Reading a nanobody's interface with MntR, swap by swap

The starting design is a nanobody that lays all three of its binding loops, CDR1, CDR2 and CDR3, against helices of the transcriptional regulator MntR. Every structure and every effect on binding described here comes from computer prediction, not measurement.

Target: MKILESAEDYLESILMLKEKNGYVRSIDVATELGVTRPSVSYAMKRLRENNYILFDESDRISLTEKGLEIAERIYTRHKVLTKILVNLGVDEKTARQDACKIEHDISQESFDALLKHLYKYSDEK

Starting nanobody: QLQLVESGGGLVQAGGSMRLSCAASRNVYFFSVGWHRQAPGKQRELVAKILTTVTDYADSVKGRFTISRDNTKNTVYLQMNSLKVEDTAVYYCAAVNIATDKLYWGQGTQVTVSS

The predicted pose of the binder on its target:
């Protein structure tokens, strides 16, 4: 099973939008990511076929256990990387943007090392 | 929803050891999972936490307590060694979903250290 960075962005957006709004549909994801409706439709079809998402009778999206684990991994990386960059003196907006660029490509080993550093020099949970 | 069930507490003599378990109802690898304790008349305090494989400890337990996990069982452990009477408390498992900021608590398990 393979997953692309764009698929991870879709899963992350689904989690974020559901937590923010209580529900999420494909159009909400398209708006959030700035992608076209055909692109979203194709991506959602692939995610459903690979058992990452489900649609209900109202076309609301939910994450499967498999999809949720990926979304939680990526969004947790996003929040932790953002906090690390802010603690190093990066503006919050810039830190969020750069975290998005890093979160897909960073190895688990490197992420854990950064988190350990954060714990050493912060009282944050 | 996430459910956390603690086990392993009880009575132990000072200098002894005890292992607490926190069984989660789902995978919590990307949650910040921790043990908190509350002694009678005192505030609840963080003892140890783990996110992925990265751990952090309160100064009062460093070198004596070890937090670990078994992801195949969705379980986080607290190994408590060289126990002191001061470690007597109700120990609570807590989990924070870092992605959503949601906080979940277990019911707690009593640890009593006798001299």
């Amino acid at each position: 099973m393979k997953i692309l960075e764009s698929a991870e962005d879709y899963l992350e957006s689904i989690l974020m939008l559901k937590e923010k709004n209580g529900y999420v549909r494909s159009i909400d994801v398209a708006t959030e990511l700035g992608v076209t409706r055909p692109s979203v439709s194709y991506a959602m079809k692939r995610l459903r076929e690979n058992n990452y998402i489900l649609f209900d009778e109202s076309d609301r999206i939910s994450l499967t256990e498999k999809g949720l684990e990926i979304a939680e991994r990526i969004y947790t990386r996003h929040k932790v990387l953002t906090k690390i960059l802010v603690n190093l003196g990066v503006d919050e907006k810039t830190a969020r943007q750069d975290a998005c660029k890093i979160e897909h490509d960073i190895s688990q080993e490197s992420f854990d090392a950064l988190l350990k550093h954060l714990y050493k020099y912060s009282d944050e949970k | 929803q996430l459910q956390l069930v603690e086990s392993g507490g009880g009575l132990v003599q000072a200098g002894g050891s005890m292992r607490l378990s926190c069984a989660a109802s789902r995978n919590v690898y990307f949650f910040s999972v921790g043990w908190h304790r509350q002694a009678p008349g005192k505030q609840r305090e963080l003892v140890a936490k783990i996110l992925t494989t990265v751990t952090d400890y309160a100064d009062s337990v460093k070198g004596r307590f070890t937090i670990s996990r078994d992801n195949t069982k969705n379980t986080v452990y607290l190994q408590m060694n060289s126990l002191k009477v001061e470690d007597t408390a109700v120990y609570y498992c807590a989990a924070v979903n870092i992605a959503t900021d949601k906080l979940y608590w277990g019911q707690g398990t009593q640890v009593t250290v006798s001299s």

Numbering runs sequentially along each chain, with no antibody scheme. In CDR1, R26 forms a salt bridge with target E72, and F30 rests on target R73 and T76. In CDR2, T52 and T53 hydrogen-bond to target D112, while K49, L51, V54 and D56 cover the patch around target L115 and Y119. In CDR3, the backbones of I98 and A99 hydrogen-bond to target K79, and K102 pairs with target E19. Each mutant is compared with the working design, the best one so far.

What does F30A+I98L do, trimming a CDR1 ring and reshaping a CDR3 side chain? Computed binding goes down. A30 gives up the ring's packing on target R73 and T76, though it touches target E72 and bonds to T76 through its backbone. L98 loses the backbone bond to target K79, and the bridge from K102 to target E19 also goes. Either swap could be responsible.

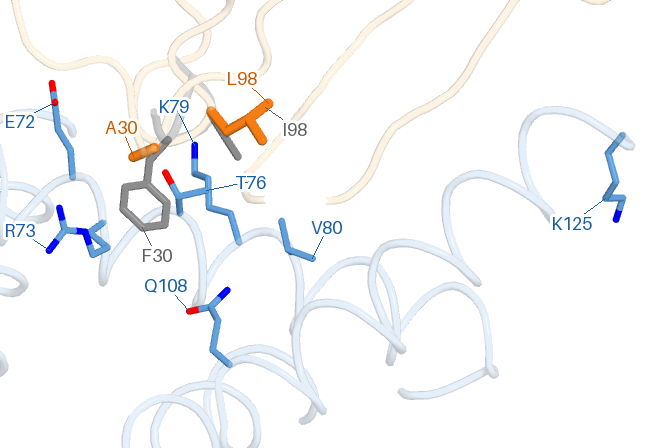
F30A+I98L near target R73, T76 and K79, with old side chains gray, new ones orange and target residues blue. Throughout, dashed lines are the polar contacts of just the one model drawn; the description keeps to bonds found in a majority of the models.

How about F30Y+L51H, which adds polar groups to CDR1 and CDR2? Predicted affinity falls sharply, and the nanobody has no reliable placement. Histidine may suit target L115 less well than the hydrophobic L51 does, but this pair alone cannot show that.

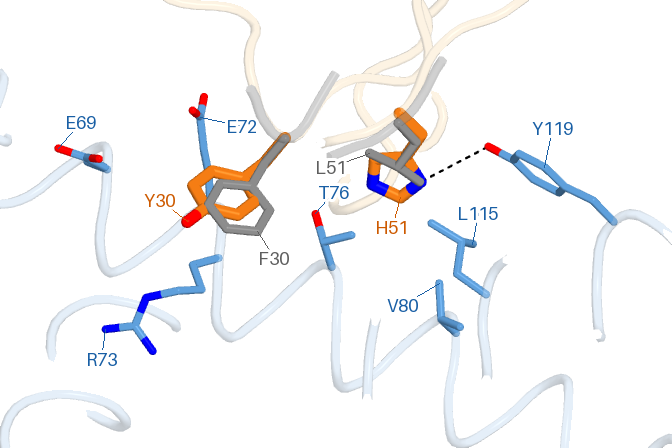
F30Y+L51H with target R73, T76, L115 and Y119.

Suppose the tyrosine comes with a CDR3 swap instead, as F30Y+K102R? This is predicted to boost binding, and it becomes the working design. Y30 keeps the ring against target R73 and T76 and adds a hydrogen bond to target Q108, while R102 preserves the bridge to target E19. The credit cannot be divided, but L51H now looks the likelier cause of the previous loss.

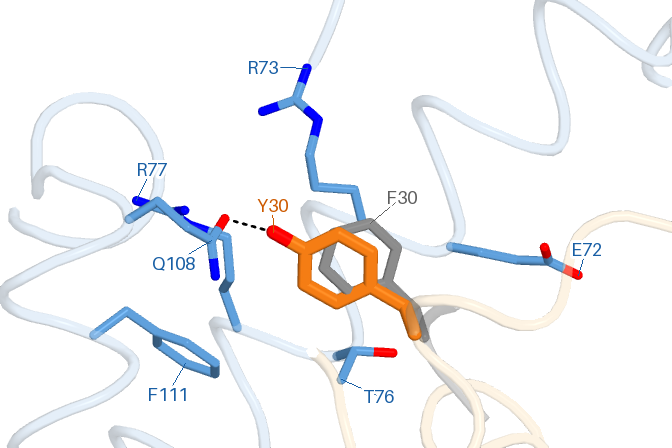
F30Y among target R73, T76 and Q108.

What happens when T53D puts a negative charge in CDR2? The modelled interaction gets much weaker. D53 trades threonine's hydrogen bond to target D112 for a salt bridge with target K116. The nanobody shifts, and its T52 and V54 also lose hold of D112. Repulsion between the two aspartates is a plausible cause.

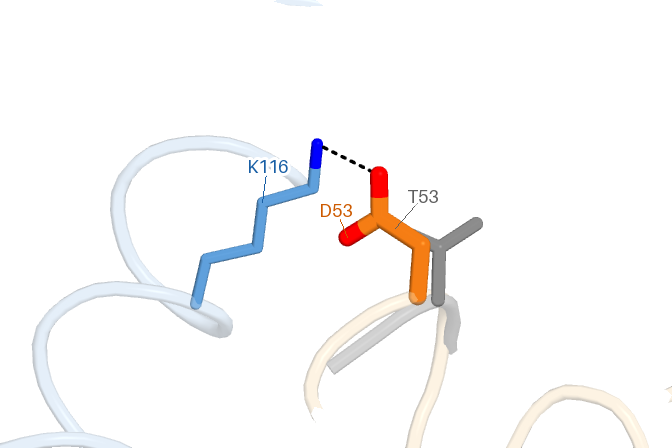
T53D beside target K116, with the old binder laid onto the new pose.

And if A99Y gives CDR3 an aromatic ring? The result is a large predicted loss, with no dependable pose. A99 sits against target E72 and Y75, its backbone bonded to target T76 and K79, so there is probably too little room for tyrosine.

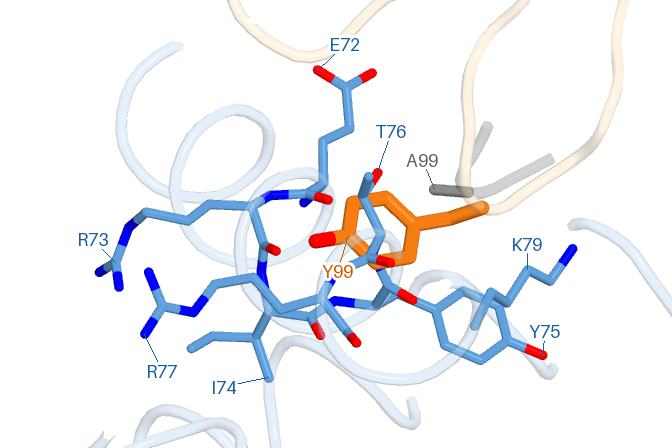
A99Y laid onto the earlier design's pose, near target E72, Y75, T76 and K79.

How do rings in the other two loops fare, in R26Y+L51F? Computed binding drops steeply, and the complex is too uncertain to read. Tyrosine cannot replace the charge that R26 offers target E72, and phenylalanine may crowd target L115.

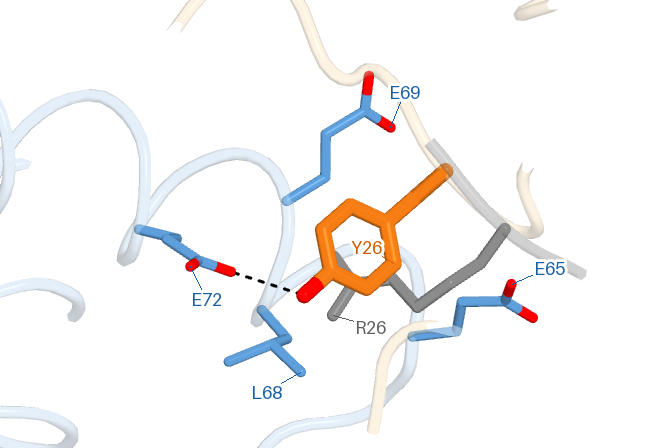
R26Y near target L68, E69 and E72.

Does removing a CDR1 side chain with N27G matter? It is predicted to diminish binding greatly. N27 only grazes target E69, and glycine makes no lasting contact, yet binder K49, V54 and D56 all come away from target Y119. The local contacts do not explain this, though glycine's flexibility may alter how the loops sit.

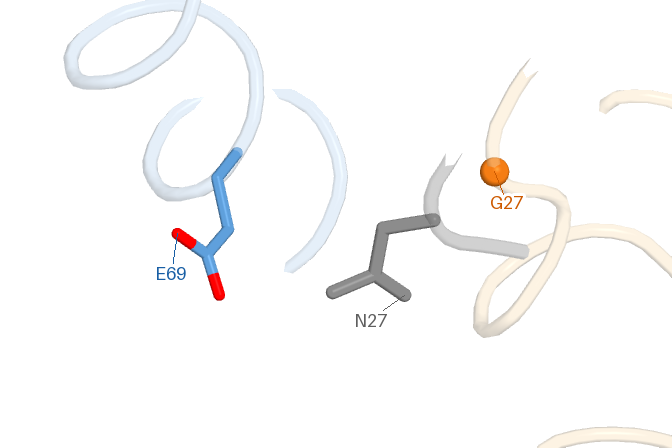
N27G beside target E69.

What of T52S, which takes a single methyl group from CDR2? Predicted affinity falls a long way. Serine still hydrogen-bonds to target D112, so the contacts offer no explanation. Threonine's branch may help hold the loop in shape.

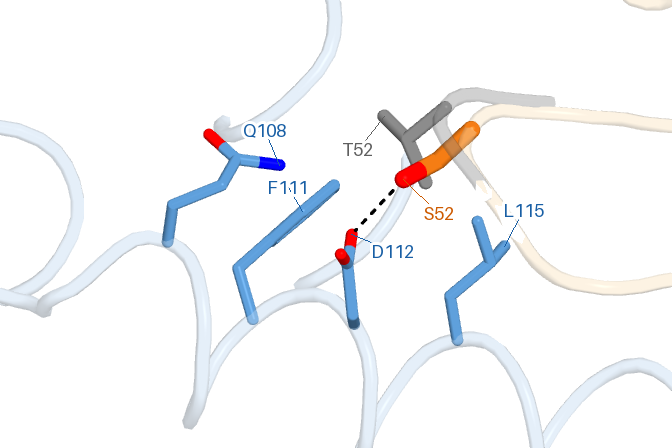
T52S with target F111, D112 and L115.

What follows if A99P stiffens CDR3? The modelled interaction weakens markedly. Proline keeps the packing on target E72 and Y75 and reaches target L15, but the backbone bond to target T76 disappears, consistent with proline having no amide hydrogen. Binder N97 also loses its hydrogen bond to target E72.

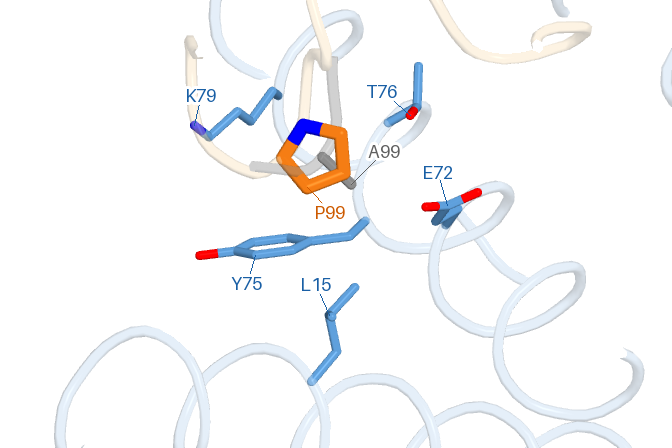
A99P among target L15, E72, Y75, T76 and K79.

Where does T52N+I98L lead, with one position staying polar and the other hydrophobic? It leads to a large predicted loss. Both residues keep their contacts, but binder Y30 parts from target T76 and Q108, and A99 loses its backbone bond to target K79. Both swaps remove a branch next to the backbone, which may disturb neighbouring residues.

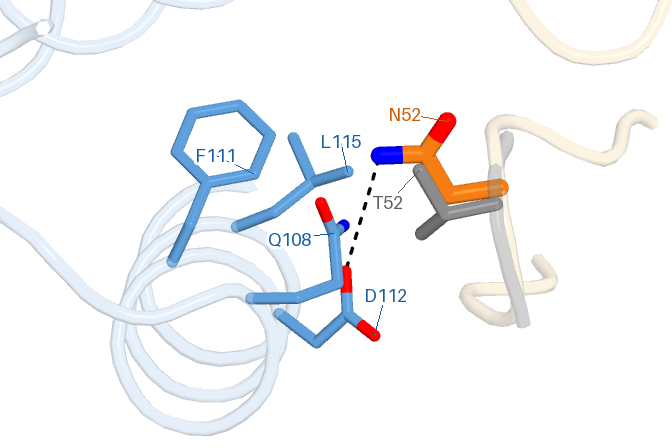
T52N near target Q108, D112 and L115.

What is the effect of F31Y+D56N, adding a hydroxyl in CDR1 and removing a charge in CDR2? Computed binding goes far down. Y31 adds a hydrogen bond to the ring's packing on target E72, but N56 leaves target Y119. Binder T53 and V54 lose target D112, and I98 its bond to target K79, which apparently outweighs the new bond.

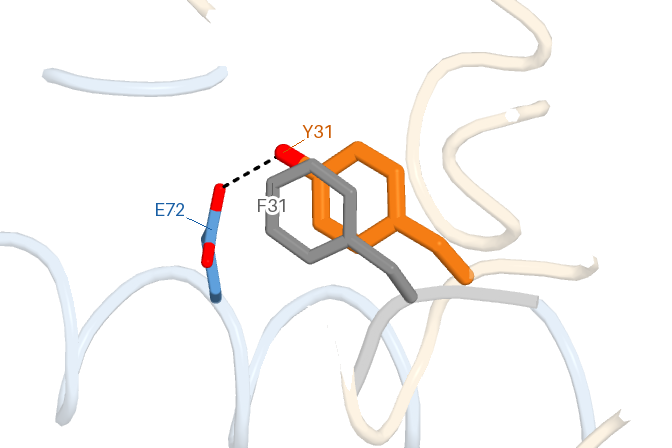
F31Y beside target E72.

What if F31G+R102K removes that ring and restores the lysine in CDR3? Predicted affinity plunges, and no trustworthy pose emerges. Lysine already bridges to target E19 in the starting design, so suspicion falls on G31, which has no side chain to lay against target E72 or to support its own loop.

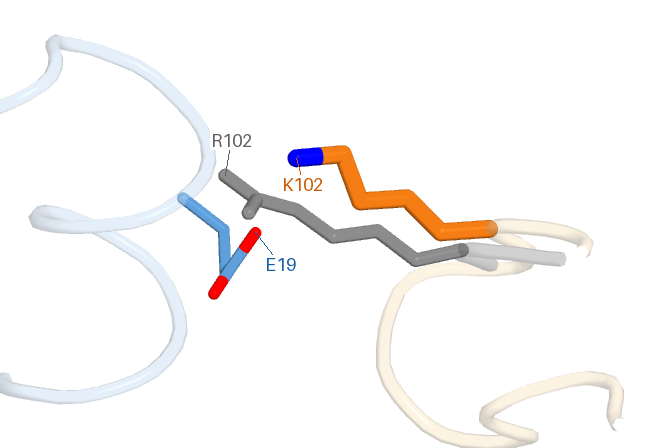
R102K beside target E19.

How does a longer, acidic side chain do in CDR1, with S32E? Computed binding goes up, and the swap joins the working design. Serine only brushes target Y119, whereas glutamate hydrogen-bonds to it. The extra reach probably lets the carboxylate meet the tyrosine's hydroxyl.

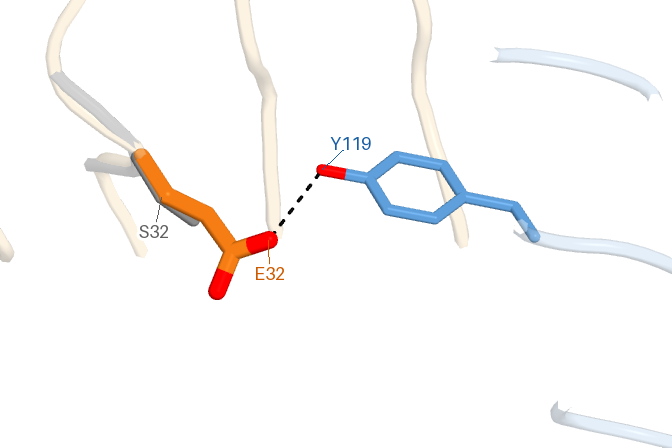
S32E beside target Y119.

With E32 in place, what does A99P do? The modelled interaction gets weaker, though the drop is less severe than before. Proline again reaches target L15 and keeps the backbone bond to target K79, but now loses alanine's packing on target E72. Alanine seems to fit this close approach better than either larger residue.

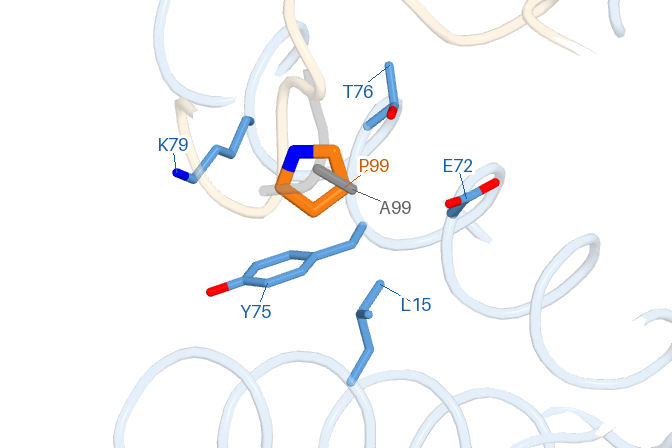
A99P with target L15, E72, Y75 and K79.

What comes of shifting the charge of CDR3 with I98E+R102H? A heavy predicted loss follows. E98 still touches target T76 and finds a salt bridge with target K83, but gives up both packing and backbone bonding to target K79. Histidine, usually uncharged, offers target E19 a hydrogen bond in place of a salt bridge. Both changes may contribute.

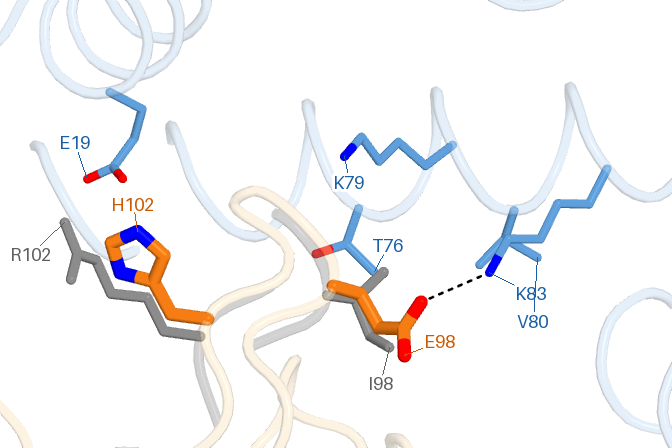
I98E+R102H with target E19, T76, K79 and K83.

And Y29F+R102E, which drops a CDR1 hydroxyl and reverses a CDR3 charge? Predicted affinity falls. F29 settles against target Q108, where tyrosine had no stable contact, but E102 loses the bridge to target E19, and binder I98 no longer packs against target K79. Putting an acid where the target presents another is the likely cost.

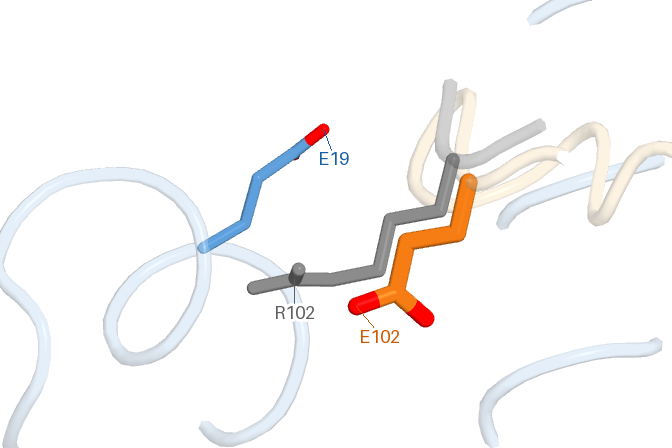
R102E beside target E19.

What does D56N do on its own? Computed binding stays about level, so the working design keeps D56. Asparagine still lies against target Y119 and replaces a like-charge encounter with target D123 by a hydrogen bond, to no evident benefit. This points to F31Y in the earlier pair, although that mutant lacked E32.

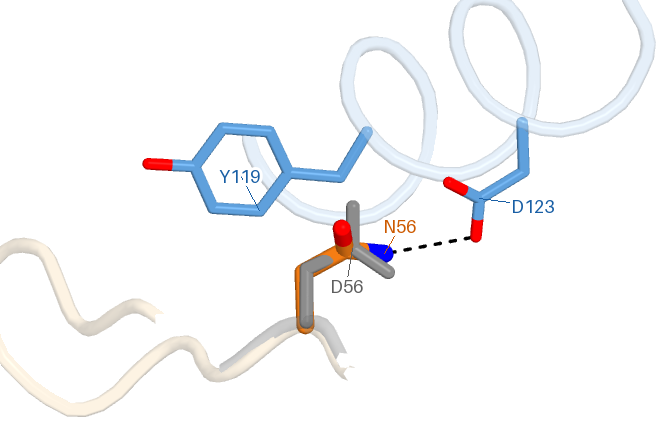
D56N with target Y119 and D123.

How about T53A+V96Y, shrinking a CDR2 residue and enlarging one in CDR3? The modelled interaction gets stronger, and both swaps enter the working design. A53 gives up the hydrogen bond to target D112 and scarcely reaches it, while position 96 has no consistent target contact before or after. Elsewhere, Y30 gains packing and a hydrogen bond with target R77, and F31 packs against target E72. The benefit seems indirect and cannot be assigned to either swap.

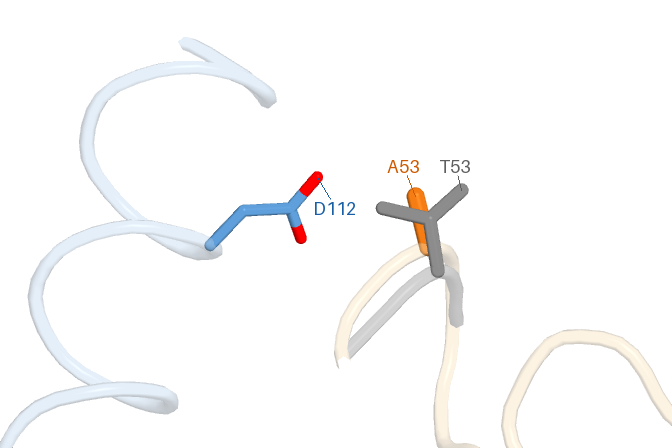
T53A beside target D112.

What happens with R26L+L51V, removing a CDR1 charge and shortening a CDR2 side chain? The pair is predicted to diminish binding severely. L26 loses the salt bridge and hardly meets target E72, and V51 contacts target Y119 instead of L115. The nanobody shifts, and despite some new contacts, Y30 loses its hydrogen bond to target R77 and E32 its bond to target Y119.

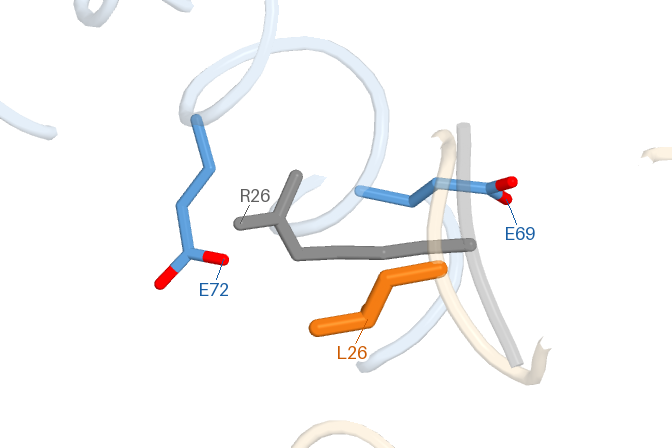
R26L near target E69 and E72, with the old binder laid onto the new pose.

The best design of the series is the start plus F30Y+S32E+T53A+V96Y+K102R. Its computed binding is far stronger than the start's, and its interface is predicted with confidence.

Best design: QLQLVESGGGLVQAGGSMRLSCAASRNVYYFEVGWHRQAPGKQRELVAKILTAVTDYADSVKGRFTISRDNTKNTVYLQMNSLKVEDTAVYYCAAYNIATDRLYWGQGTQVTVSS

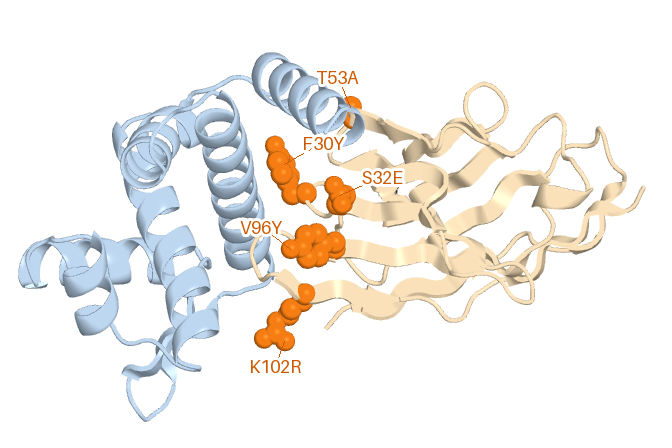
The whole final complex, with the target pale blue, the binder pale orange and side chains that differ from the start as orange spheres.

Against this face of MntR, the predictions favor a binder that engages with all three loops. They favor positive charges at binder positions 26 and 102, facing target E72 and E19. In CDR1 they prefer tyrosine at 30, packed on target R73, T76 and R77 and hydrogen-bonded to target R77 and Q108, along with asparagine at 27, phenylalanine at 31 and a glutamate at 32 that reaches target Y119. In CDR2, L51 and V54 supply hydrophobic cover around target L115, and T52 bonds to target D112, while position 53 can be alanine, at least alongside Y96. In CDR3, isoleucine at 98 and a small alanine at 99 keep the backbone bonded to target K79.

The predictions disfavor acids at binder positions 53, 98 and 102, glycine at 27 or 31, tyrosine or proline at 99, and replacements for R26 or L51, though several of these were seen only in pairs. Even a swap as mild as T52S can be costly, and a new hydrogen bond or salt bridge tends to be favored only when the surrounding contacts survive.